# Mutating a minibinder against a TerB family protein

The target is a TerB family tellurite resistance protein from Polaribacter.

Target sequence: MAILDIYTTGLQKQAVGHFANIVKLAKSDYKITEEENSFIEKMAIKLNIGLTTKNLVLKNPYLFPIQPPVHYEDRITRLYNLAKMIIADGKVALEEKKLLRKLAIGIGFPLGKAKRVCKKALKMVKQNKSLEDFIFEIKRVNRS

Starting binder sequence: SDDEEEAEARAVARLIRKMARKWERHVRRNPGDEEAQRRLRAIIIDLLLFIYSLYGRNRAIRRLIIRVLLYV

Predicted complex (target, then binder):
Amino acid sequence: MAILDIYTTGLQKQAVGHFANIVKLAKSDYKITEEENSFIEKMAIKLNIGLTTKNLVLKNPYLFPIQPPVHYEDRITRLYNLAKMIIADGKVALEEKKLLRKLAIGIGFPLGKAKRVCKKALKMVKQNKSLEDFIFEIKRVNRS
Amino acid sequence: SDDEEEAEARAVARLIRKMARKWERHVRRNPGDEEAQRRLRAIIIDLLLFIYSLYGRNRAIRRLIIRVLLYV
């Protein structure tokens, strides 16, 4: 089965990429094969991974590229979701603000912009701004 | 510096636990809405794998990520 058959839809591509990364994580953490296999099987079910695709990924998960955000808007969407998780309980600790800046750099925002971008991100999610408004404003802050 | 690294690891763990709590609230508030649950699960998995790419060498963080992956 060719790798191209695995990437027939964008939705399938994301799930396969997530599954491949989960397989890599499992192989790095589990020492007992049965526990590793049980974890992988549960994740394949949750991600709706078909048997053929599962077997191809398990044969060599490193042939399946990590599906990083390839578009600027996808990177901003990850920042949005991180910010929403941070404020979910209503309180934002200083350590969580510092963490968000490091995560933004890891996403690919410039080092010199990370503090401003994260400050804006937290403000906007606290104000319940839509993802569309968030993307527009983060693009503007990052360009200036 | 060792204190800063420990504080950072605690902040990462706190964020991961917030994801699990958000999942719990969502399922409670939206029982039977499988589409909404799938969308939130995909978001949480994406964020956990991103965190793993940065902090996966920390065993405690890695094990917490696995536990939440199984939970959601």
């Amino acid at each position: 089965m060719a790798i191209l058959d695995i990437y027939t839809t964008g939705l399938q591509k994301q799930a396969v990429g997530h599954f491949a990364n989960i397989v890599k994580l499992a192989k790095s953490d589990y020492k007992i094969t049965e526990e590793e296999n049980s974890f992988i099987e549960k994740m394949a079910i949750k991600l709706n991974i078909g048997l053929t695709t599962k077997n191809l990924v398990l044969k060599n998960p490193y042939l399946f590229p990590i599906q990083p955000p390839v578009h600027y808007e996808d990177r901003i969407t990850r920042l949005y979701n991180l910010a929403k998780m941070i404020i979910a309980d209503g309180k934002v600790a200083l350590e969580e603000k510092k963490l968000l800046r490091k995560l933004a750099i890891g996403i690919g925002f410039p080092l010199g912009k990370a503090k401003r971008v994260c400050k804006k991100a937290l403000k906007m999610v606290k104000q319940n701004k839509s993802l569309e408004d968030f993307i527009f404003e983060i693009k503007r802050v990052n360009r200036s | 510096s060792d204190d800063e690294e420990e504080a950072e690891a605690r902040a990462v763990a706190r964020l991961i636990r917030k994801m699990a709590r958000k999942w719990e609230r969502h399922v409670r508030r939206n029982p039977g809405d499988e589409e909404a649950q799938r969308r939130l699960r995909a978001i949480i998995i994406d964020l956990l794998l991103f965190i793993y790419s940065l902090y996966g060498r920390n065993r405690a963080i890695r094990r917490l990520i696995i536990r939440v992956l199984l939970y959601v």

All structures and binding effects described here are computed predictions, not measurements.

## Trial 1: Glutamine in place of Leu47

Problem: How is binding affected by glutamine in place of Leu47, in the binder's second helix?

Solution: Negatively, the prediction says. Leu47 rests against the target's Asn81, Leu82 and Met85, whereas glutamine hydrogen-bonds to target Asn21, with the binder in a different pose. A polar amide probably suits that largely greasy patch poorly. The starting design remains the reference, meaning the best design so far.

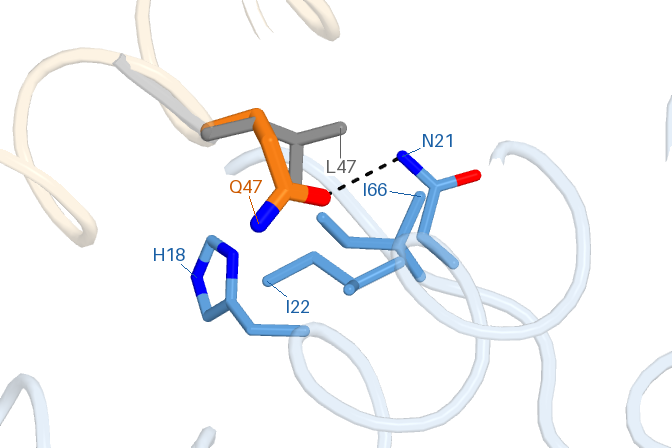
Glutamine (orange) in place of Leu47 (gray), with target His18, Asn21, Ile22 and Ile66 (blue) and the old binder laid onto the new pose. Each close-up shows one of several predicted models, with close polar atoms joined by dashes; only those that persist from model to model count as bonds in the text.

## Trial 2: Lysine in place of Arg62

Problem: Lysine in place of Arg62, in the binder's third helix, would impair recognition of the target. True?

Solution: True, recognition is predicted to suffer. Lysine keeps the salt bridge to target Asp29 but loses arginine's packing against it. Binder Arg63 also loses its bridge to Asp29, and binder Ile66 leaves target Tyr30. Charge alone seems insufficient here, and the reference stands.

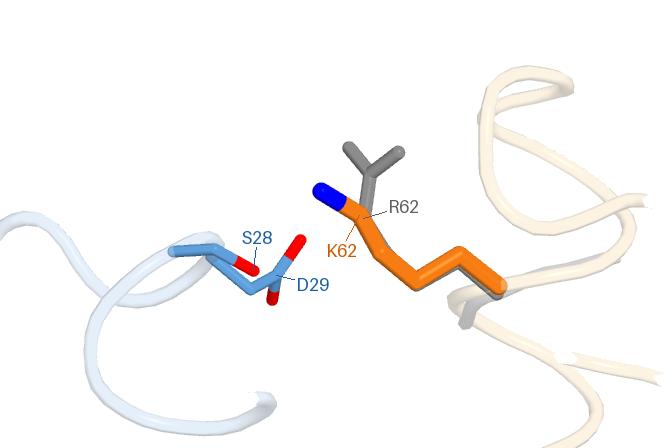
Lysine in place of Arg62, beside target Ser28 and Asp29.

## Trial 3: Glutamine in place of Glu8

Problem: Does glutamine in place of Glu8, in the binder's first helix, compromise recognition of the target?

Solution: No, predicted recognition is essentially unaffected. Glu8 lies against target Lys102 and forms a salt bridge with it, while neutral glutamine only grazes that lysine. This charge pair apparently contributes little. The reference keeps Glu8.

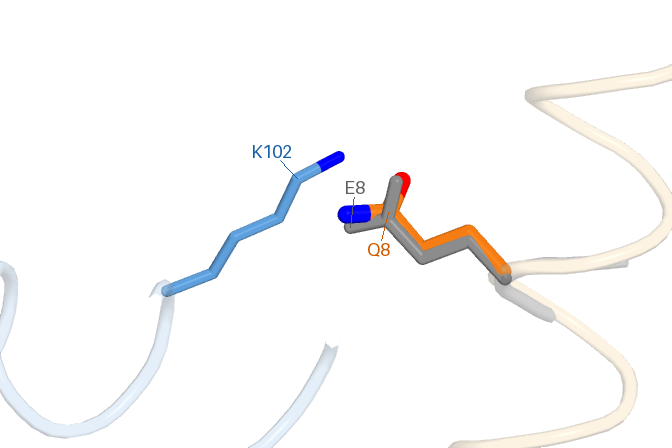
Glutamine in place of Glu8, with target Lys102.

## Trial 4: Valine in place of Ile43

Problem: By your best estimate, does valine in place of Ile43, in the binder's second helix, strengthen, weaken or preserve binding?

Solution: It preserves binding, by this estimate. Both branched side chains meet target Asn81, so isoleucine's extra carbon looks dispensable. A backbone hydrogen bond from binder Leu69 to target Lys46 disappears at no evident cost. The reference is unchanged.

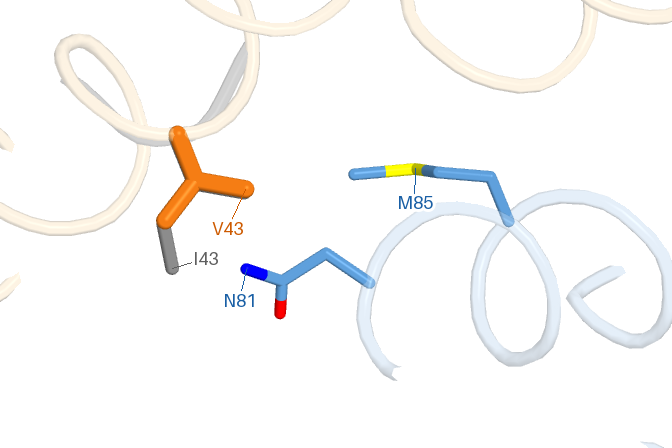
Valine in place of Ile43, near target Asn81 and Met85.

## Trial 5: Phenylalanine in place of Tyr52

Problem: Does phenylalanine in place of Tyr52, in the second helix, make this binder stickier to the target?

Solution: No, it is predicted to be less sticky. Tyr52 leans on target Leu25 and hydrogen-bonds to target Ser28. Phenylalanine lacks the hydroxyl, and the binder docks differently, with the ring against target Lys84 and Met85. The hydroxyl may help set the binder's orientation, and the reference retains it.

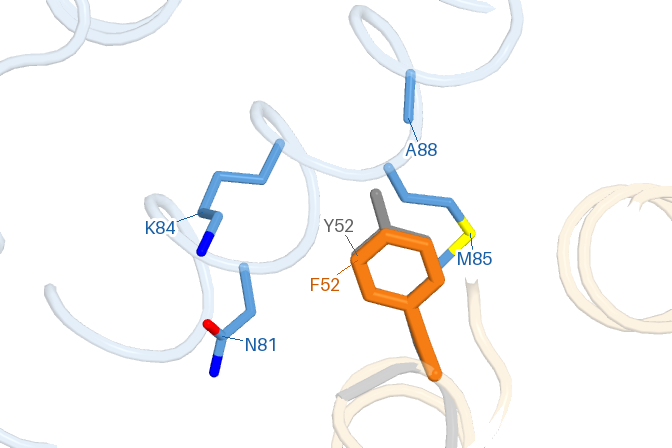
Phenylalanine in place of Tyr52, with target Asn81, Lys84, Met85 and Ala88 and the old binder overlaid on the new pose.

## Trial 6: Arginine in place of Ala13

Problem: Does the variant with arginine in place of Ala13, in the binder's first helix, outperform the reference at binding?

Solution: Yes, it outperforms in the prediction. Neither residue touches the target consistently. Elsewhere, packing is lost between binder Ala11 and target Leu99, binder Lys18 and target Ile86, and binder Ile66 and target Tyr30. The contacts do not explain the gain. This variant becomes the reference.

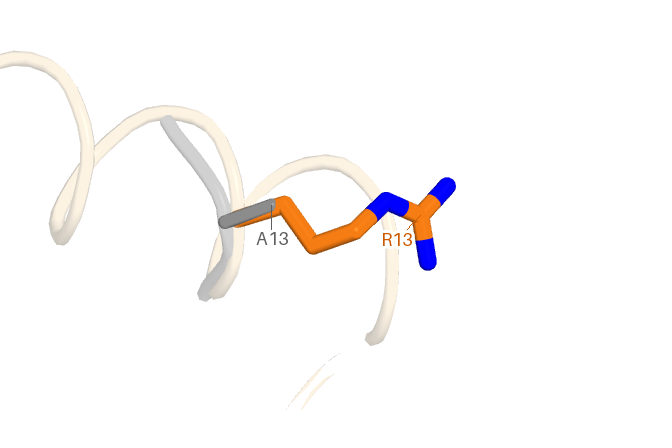
Arginine in place of Ala13, with no target residue close enough to draw.

## Trial 7: Glutamate in place of Asp46

Problem: How is binding affected by glutamate in place of Asp46, in the binder's second helix?

Solution: Negatively, and the predicted loss is large. Asp46 sits against target His18, hydrogen-bonds to it and forms a salt bridge with target Arg78. Glutamate keeps both polar links but lies along Arg78 instead. The binder shifts, and its Tyr55 leaves target Leu99. In this design, the longer side chain may be accommodated only by moving the binder. Asp46 stays.

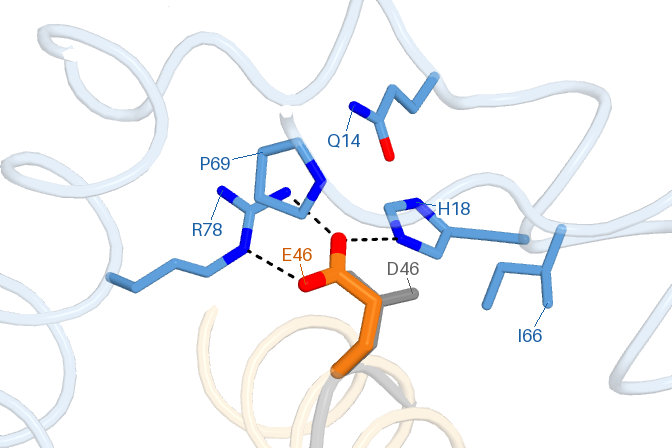
Glutamate in place of Asp46, with target Gln14, His18, Ile66, Pro69 and Arg78 and the old binder overlaid on the new pose.

## Trial 8: Asparagine in place of Asp46

Problem: Asparagine in place of Asp46, at the same binder position, would impair recognition of the target. True?

Solution: True, modelled recognition is impaired. Asparagine is about the size of aspartate but uncharged. The salt bridge to target Arg78 and the hydrogen bond to target His18 vanish, and in a new pose the amide merely brushes those residues and target Ile66 and Pro69. The negative charge likely anchors this helix. The reference stands.

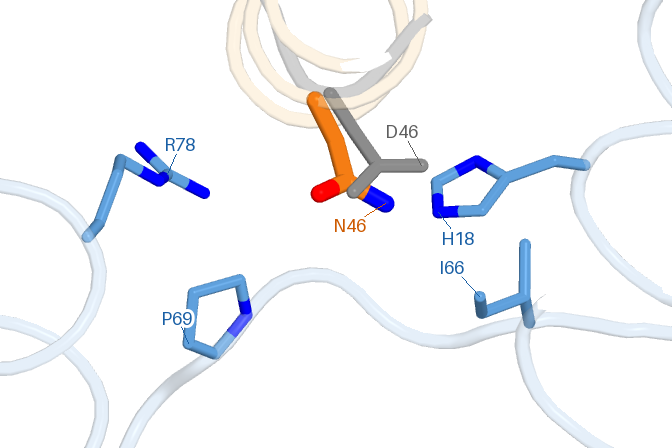
Asparagine in place of Asp46, with target His18, Ile66, Pro69 and Arg78 and the old binder overlaid on the new pose.

## Trial 9: Isoleucine in place of Met19

Problem: Does isoleucine in place of Met19, in the binder's first helix, compromise recognition of the target?

Solution: No, recognition is predicted to improve. Both residues nestle against target Met85, and binder Ala11 now regains its contact with target Leu99. Isoleucine is hydrophobic like methionine but less flexible, which may seat the helix more snugly. Ile19 joins Arg13 in the reference.

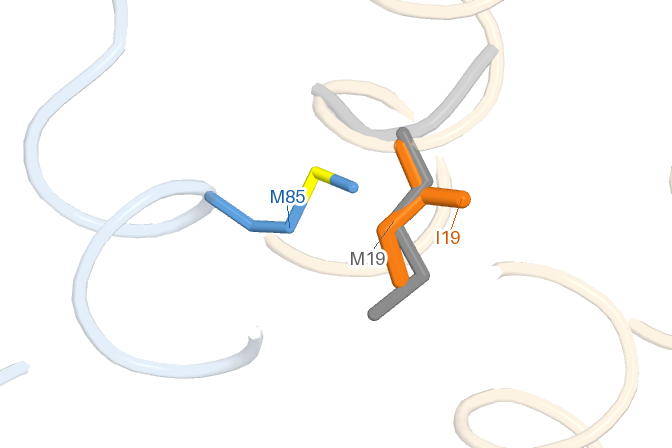
Isoleucine in place of Met19, beside target Met85.

## Trial 10: Arginine in place of Ile66

Problem: Would you estimate that arginine in place of Ile66, in the binder's third helix, strengthens, weakens or preserves binding?

Solution: It strengthens binding, by this computed estimate. Isoleucine touches target Leu25, whereas arginine forms a salt bridge with target Glu36 and lies against target Phe39. Its long stem and charged tip plausibly suit a spot where an aromatic ring adjoins an acid. Binder Leu49 and Tyr52 gain contact with target Leu47 and Ile22, respectively, while binder Leu54 leaves target Leu103 and Gly106. Arg66 enters the reference.

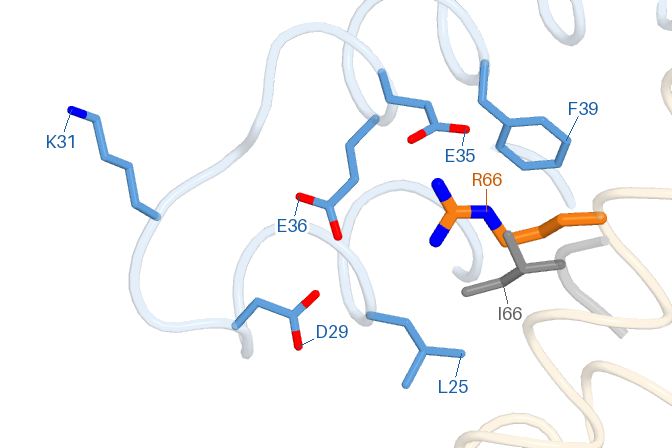
Arginine in place of Ile66, among target Leu25, Asp29, Lys31, Glu35, Glu36 and Phe39.

## Trial 11: Threonine in place of Leu69

Problem: Does threonine in place of Leu69, near the end of the third helix, make this binder stickier?

Solution: No, it is predicted to be far less sticky. Leu69 fits against the target's hydrophobic Phe39 and Met43. With the shorter, more polar threonine, the binder adopts another pose that puts this position by target Leu99. Leucine probably holds this end of the helix in place, and the reference keeps it.

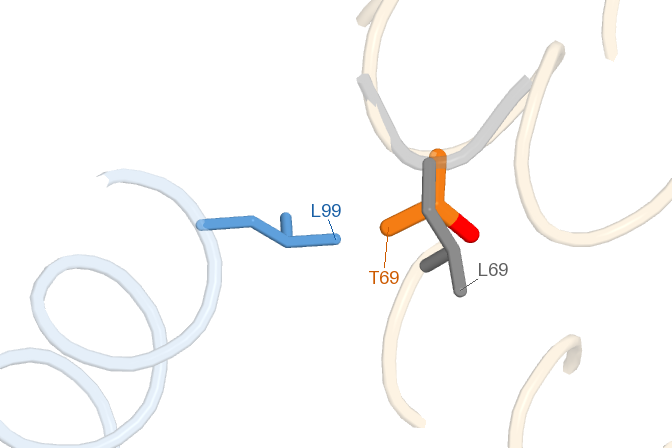
Threonine in place of Leu69, with target Leu99 and the old binder overlaid on the new pose.

## Trial 12: Aspartate in place of Glu8

Problem: Does the variant with aspartate in place of Glu8, in the binder's first helix, outperform the reference at binding?

Solution: No, they are expected to perform alike. The shorter acid keeps both the packing and the salt bridge with target Lys102, and binder Glu4 pairs with that lysine too. Together with the glutamine result, this suggests a tolerant position. The mutation is not carried forward.

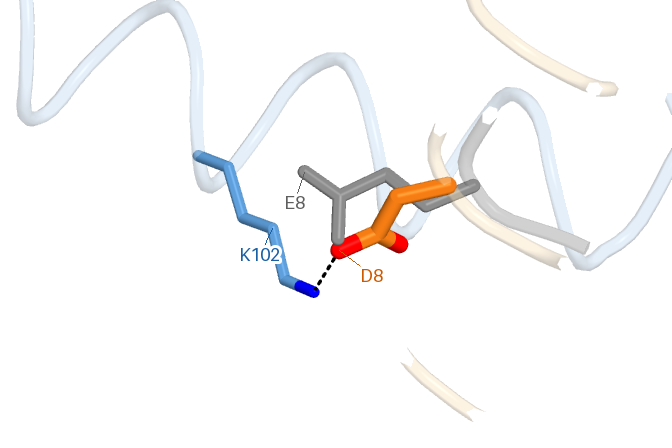
Aspartate in place of Glu8, with target Lys102.

## Trial 13: Leucine in place of Val12

Problem: How is binding affected by leucine in place of Val12, in the binder's first helix?

Solution: Very negatively, according to the prediction. Val12 sits against target Leu99. With leucine the pose shifts, this position meets target Phe39, and binder Glu8 stops packing against target Lys102. Both side chains are hydrophobic, so the likely trouble is size or shape in a tight space. Val12 stays.

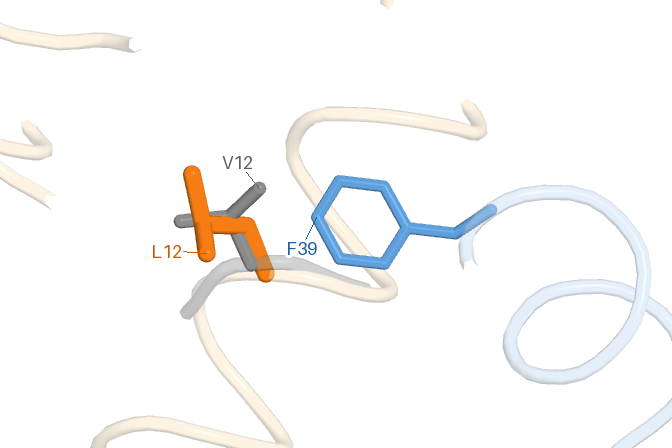
Leucine in place of Val12, with target Phe39 and the old binder overlaid on the new pose.

## Trial 14: Tryptophan in place of Tyr55

Problem: Tryptophan in place of Tyr55, in the binder's second helix, would impair recognition of the target. True?

Solution: Not true; predicted recognition stays steady. Tyrosine contacts target Leu99, and the larger ring keeps that contact while also reaching target Leu103. There seems to be room for the bulk, but no reward for it. The reference keeps Tyr55.

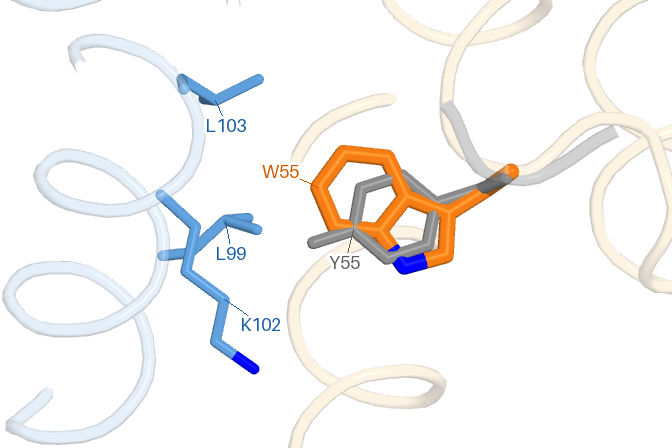
Tryptophan in place of Tyr55, near target Leu99, Lys102 and Leu103.

## Trial 15: Alanine in place of Leu49

Problem: Does alanine in place of Leu49, in the binder's second helix, compromise recognition of the target?

Solution: Yes, computed recognition is compromised. Leu49 reaches the target's His18, Ile22, Met43 and Leu47, while alanine's methyl group reaches only His18. That presumably leaves a hydrophobic hollow unfilled. The reference is unchanged.

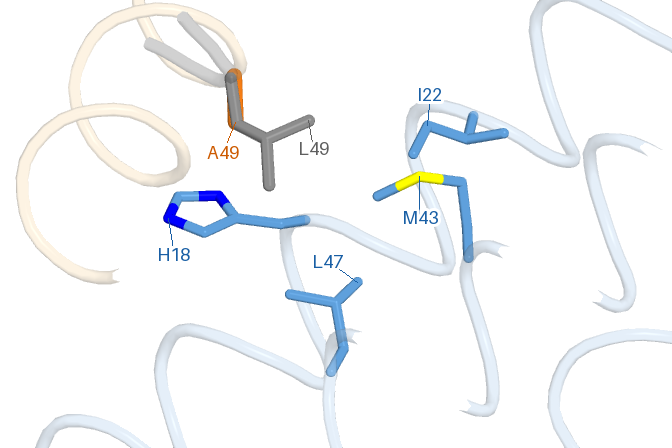
Alanine in place of Leu49, with target His18, Ile22, Met43 and Leu47.

## Trial 16: Glutamate in place of Asp46, alongside Ile19 and Arg66

Problem: Now that the binder carries Ile19 and Arg66, what is your best estimate: does glutamate in place of Asp46 strengthen, weaken or preserve binding?

Solution: It preserves binding, by this prediction. Either acid forms the salt bridge with target Arg78, and binder Arg59 gains one with target Asp29. Unlike in trial 7, the pose holds and neither acid engages target His18. The cost of extra length therefore seems to depend on the rest of the interface. The reference keeps Asp46.

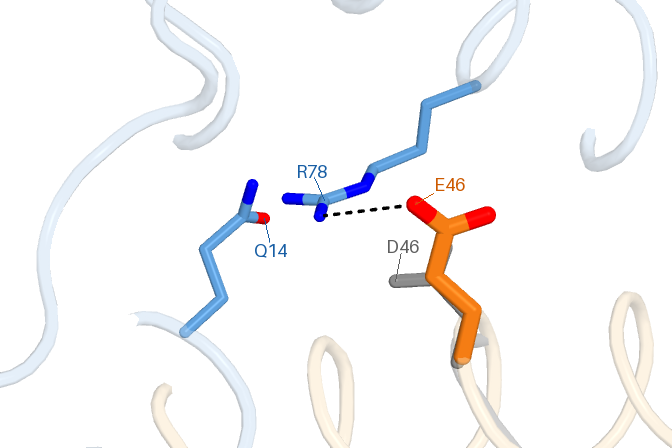
Glutamate in place of Asp46, beside target Gln14 and Arg78.

## Trial 17: Arginine in place of Val27

Problem: Does arginine in place of Val27, in the first helix, make this binder stickier?

Solution: No, it is modelled as about equally sticky. Neither side chain makes lasting contact with the target. Set beside the Arg13 result, this suggests that positive charge away from the interface brings no automatic benefit. Val27 stays.

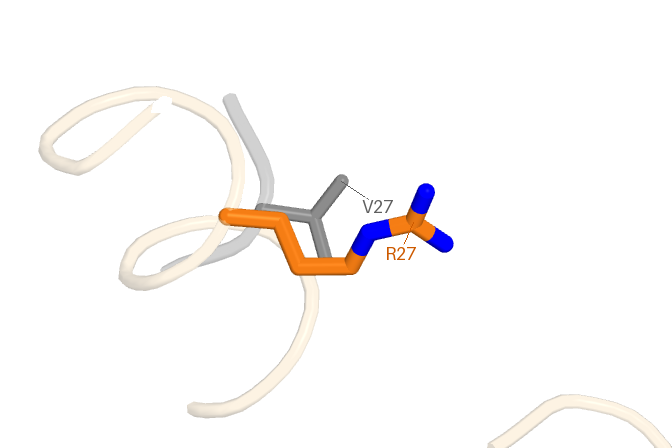
Arginine in place of Val27, with no target residue near enough to show.

## Trial 18: Leucine in place of Ile44

Problem: Does the variant with leucine in place of Ile44, in the binder's second helix, outperform the reference at binding?

Solution: No, they perform alike in the prediction. Isoleucine only skims target Met85, and leucine settles against it, but binder Leu47 loses its own contact with that methionine. Binder Leu54 regains target Gly106. The gains and the loss may roughly cancel, and the reference stands.

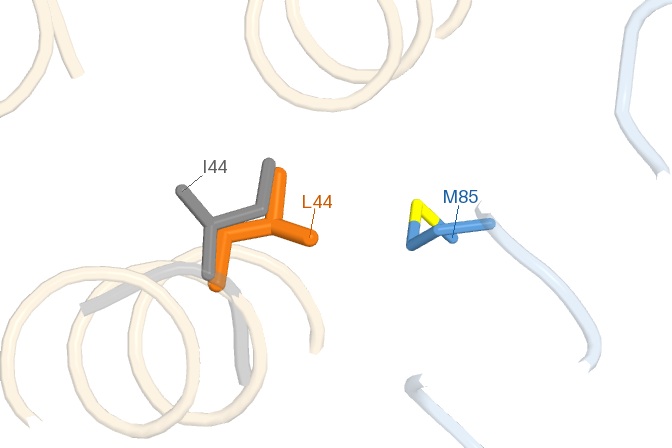
Leucine in place of Ile44, beside target Met85.

## The final design

The best design has arginine in place of Ala13, isoleucine in place of Met19 and arginine in place of Ile66. It is predicted to bind far better than the starting design, and its interface is modelled with confidence.

Final binder sequence: SDDEEEAEARAVRRLIRKIARKWERHVRRNPGDEEAQRRLRAIIIDLLLFIYSLYGRNRAIRRLIRRVLLYV

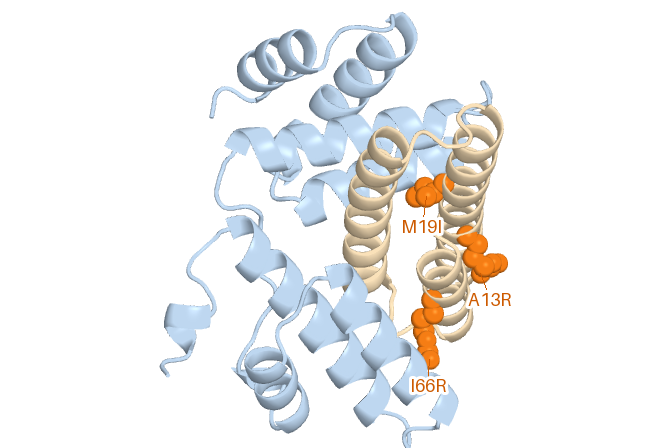
The whole final complex, with the target pale blue, the binder pale orange and the mutated side chains Arg13, Ile19 and Arg66 as orange spheres.

## What this target wants from a binder

The predictions favor well-fitted hydrophobic side chains on all three binder helices. On the first, they prefer a compact valine at 12 against target Leu99 and isoleucine at 19 against target Met85. On the second, they prefer leucine at 47 against target Leu82 and Met85, leucine at 49 against target Ile22, Met43 and Leu47, and tyrosine at 52 by target Leu25. Binder Phe50 also lies against target Leu82, Leu103 and Ile107, though no trial tests it. On the third, leucine at 69 covers target Phe39 and Met43.

Around this core, the predictions favor an acid at binder position 46 for target Arg78, with aspartate the safer choice, and arginines at 62 and 66 for target Asp29 and Glu36, respectively. Binder Arg13 helps for reasons the contacts do not reveal, while positions 8, 27, 43, 44 and 55 tolerate the mutations tried.

The binder changes predicted to hurt are making the core leucines polar or small, enlarging Val12, neutralizing Asp46, removing the hydroxyl of Tyr52 and putting lysine in place of Arg62. Several of these look conservative, yet move the whole binder in the modelled complex.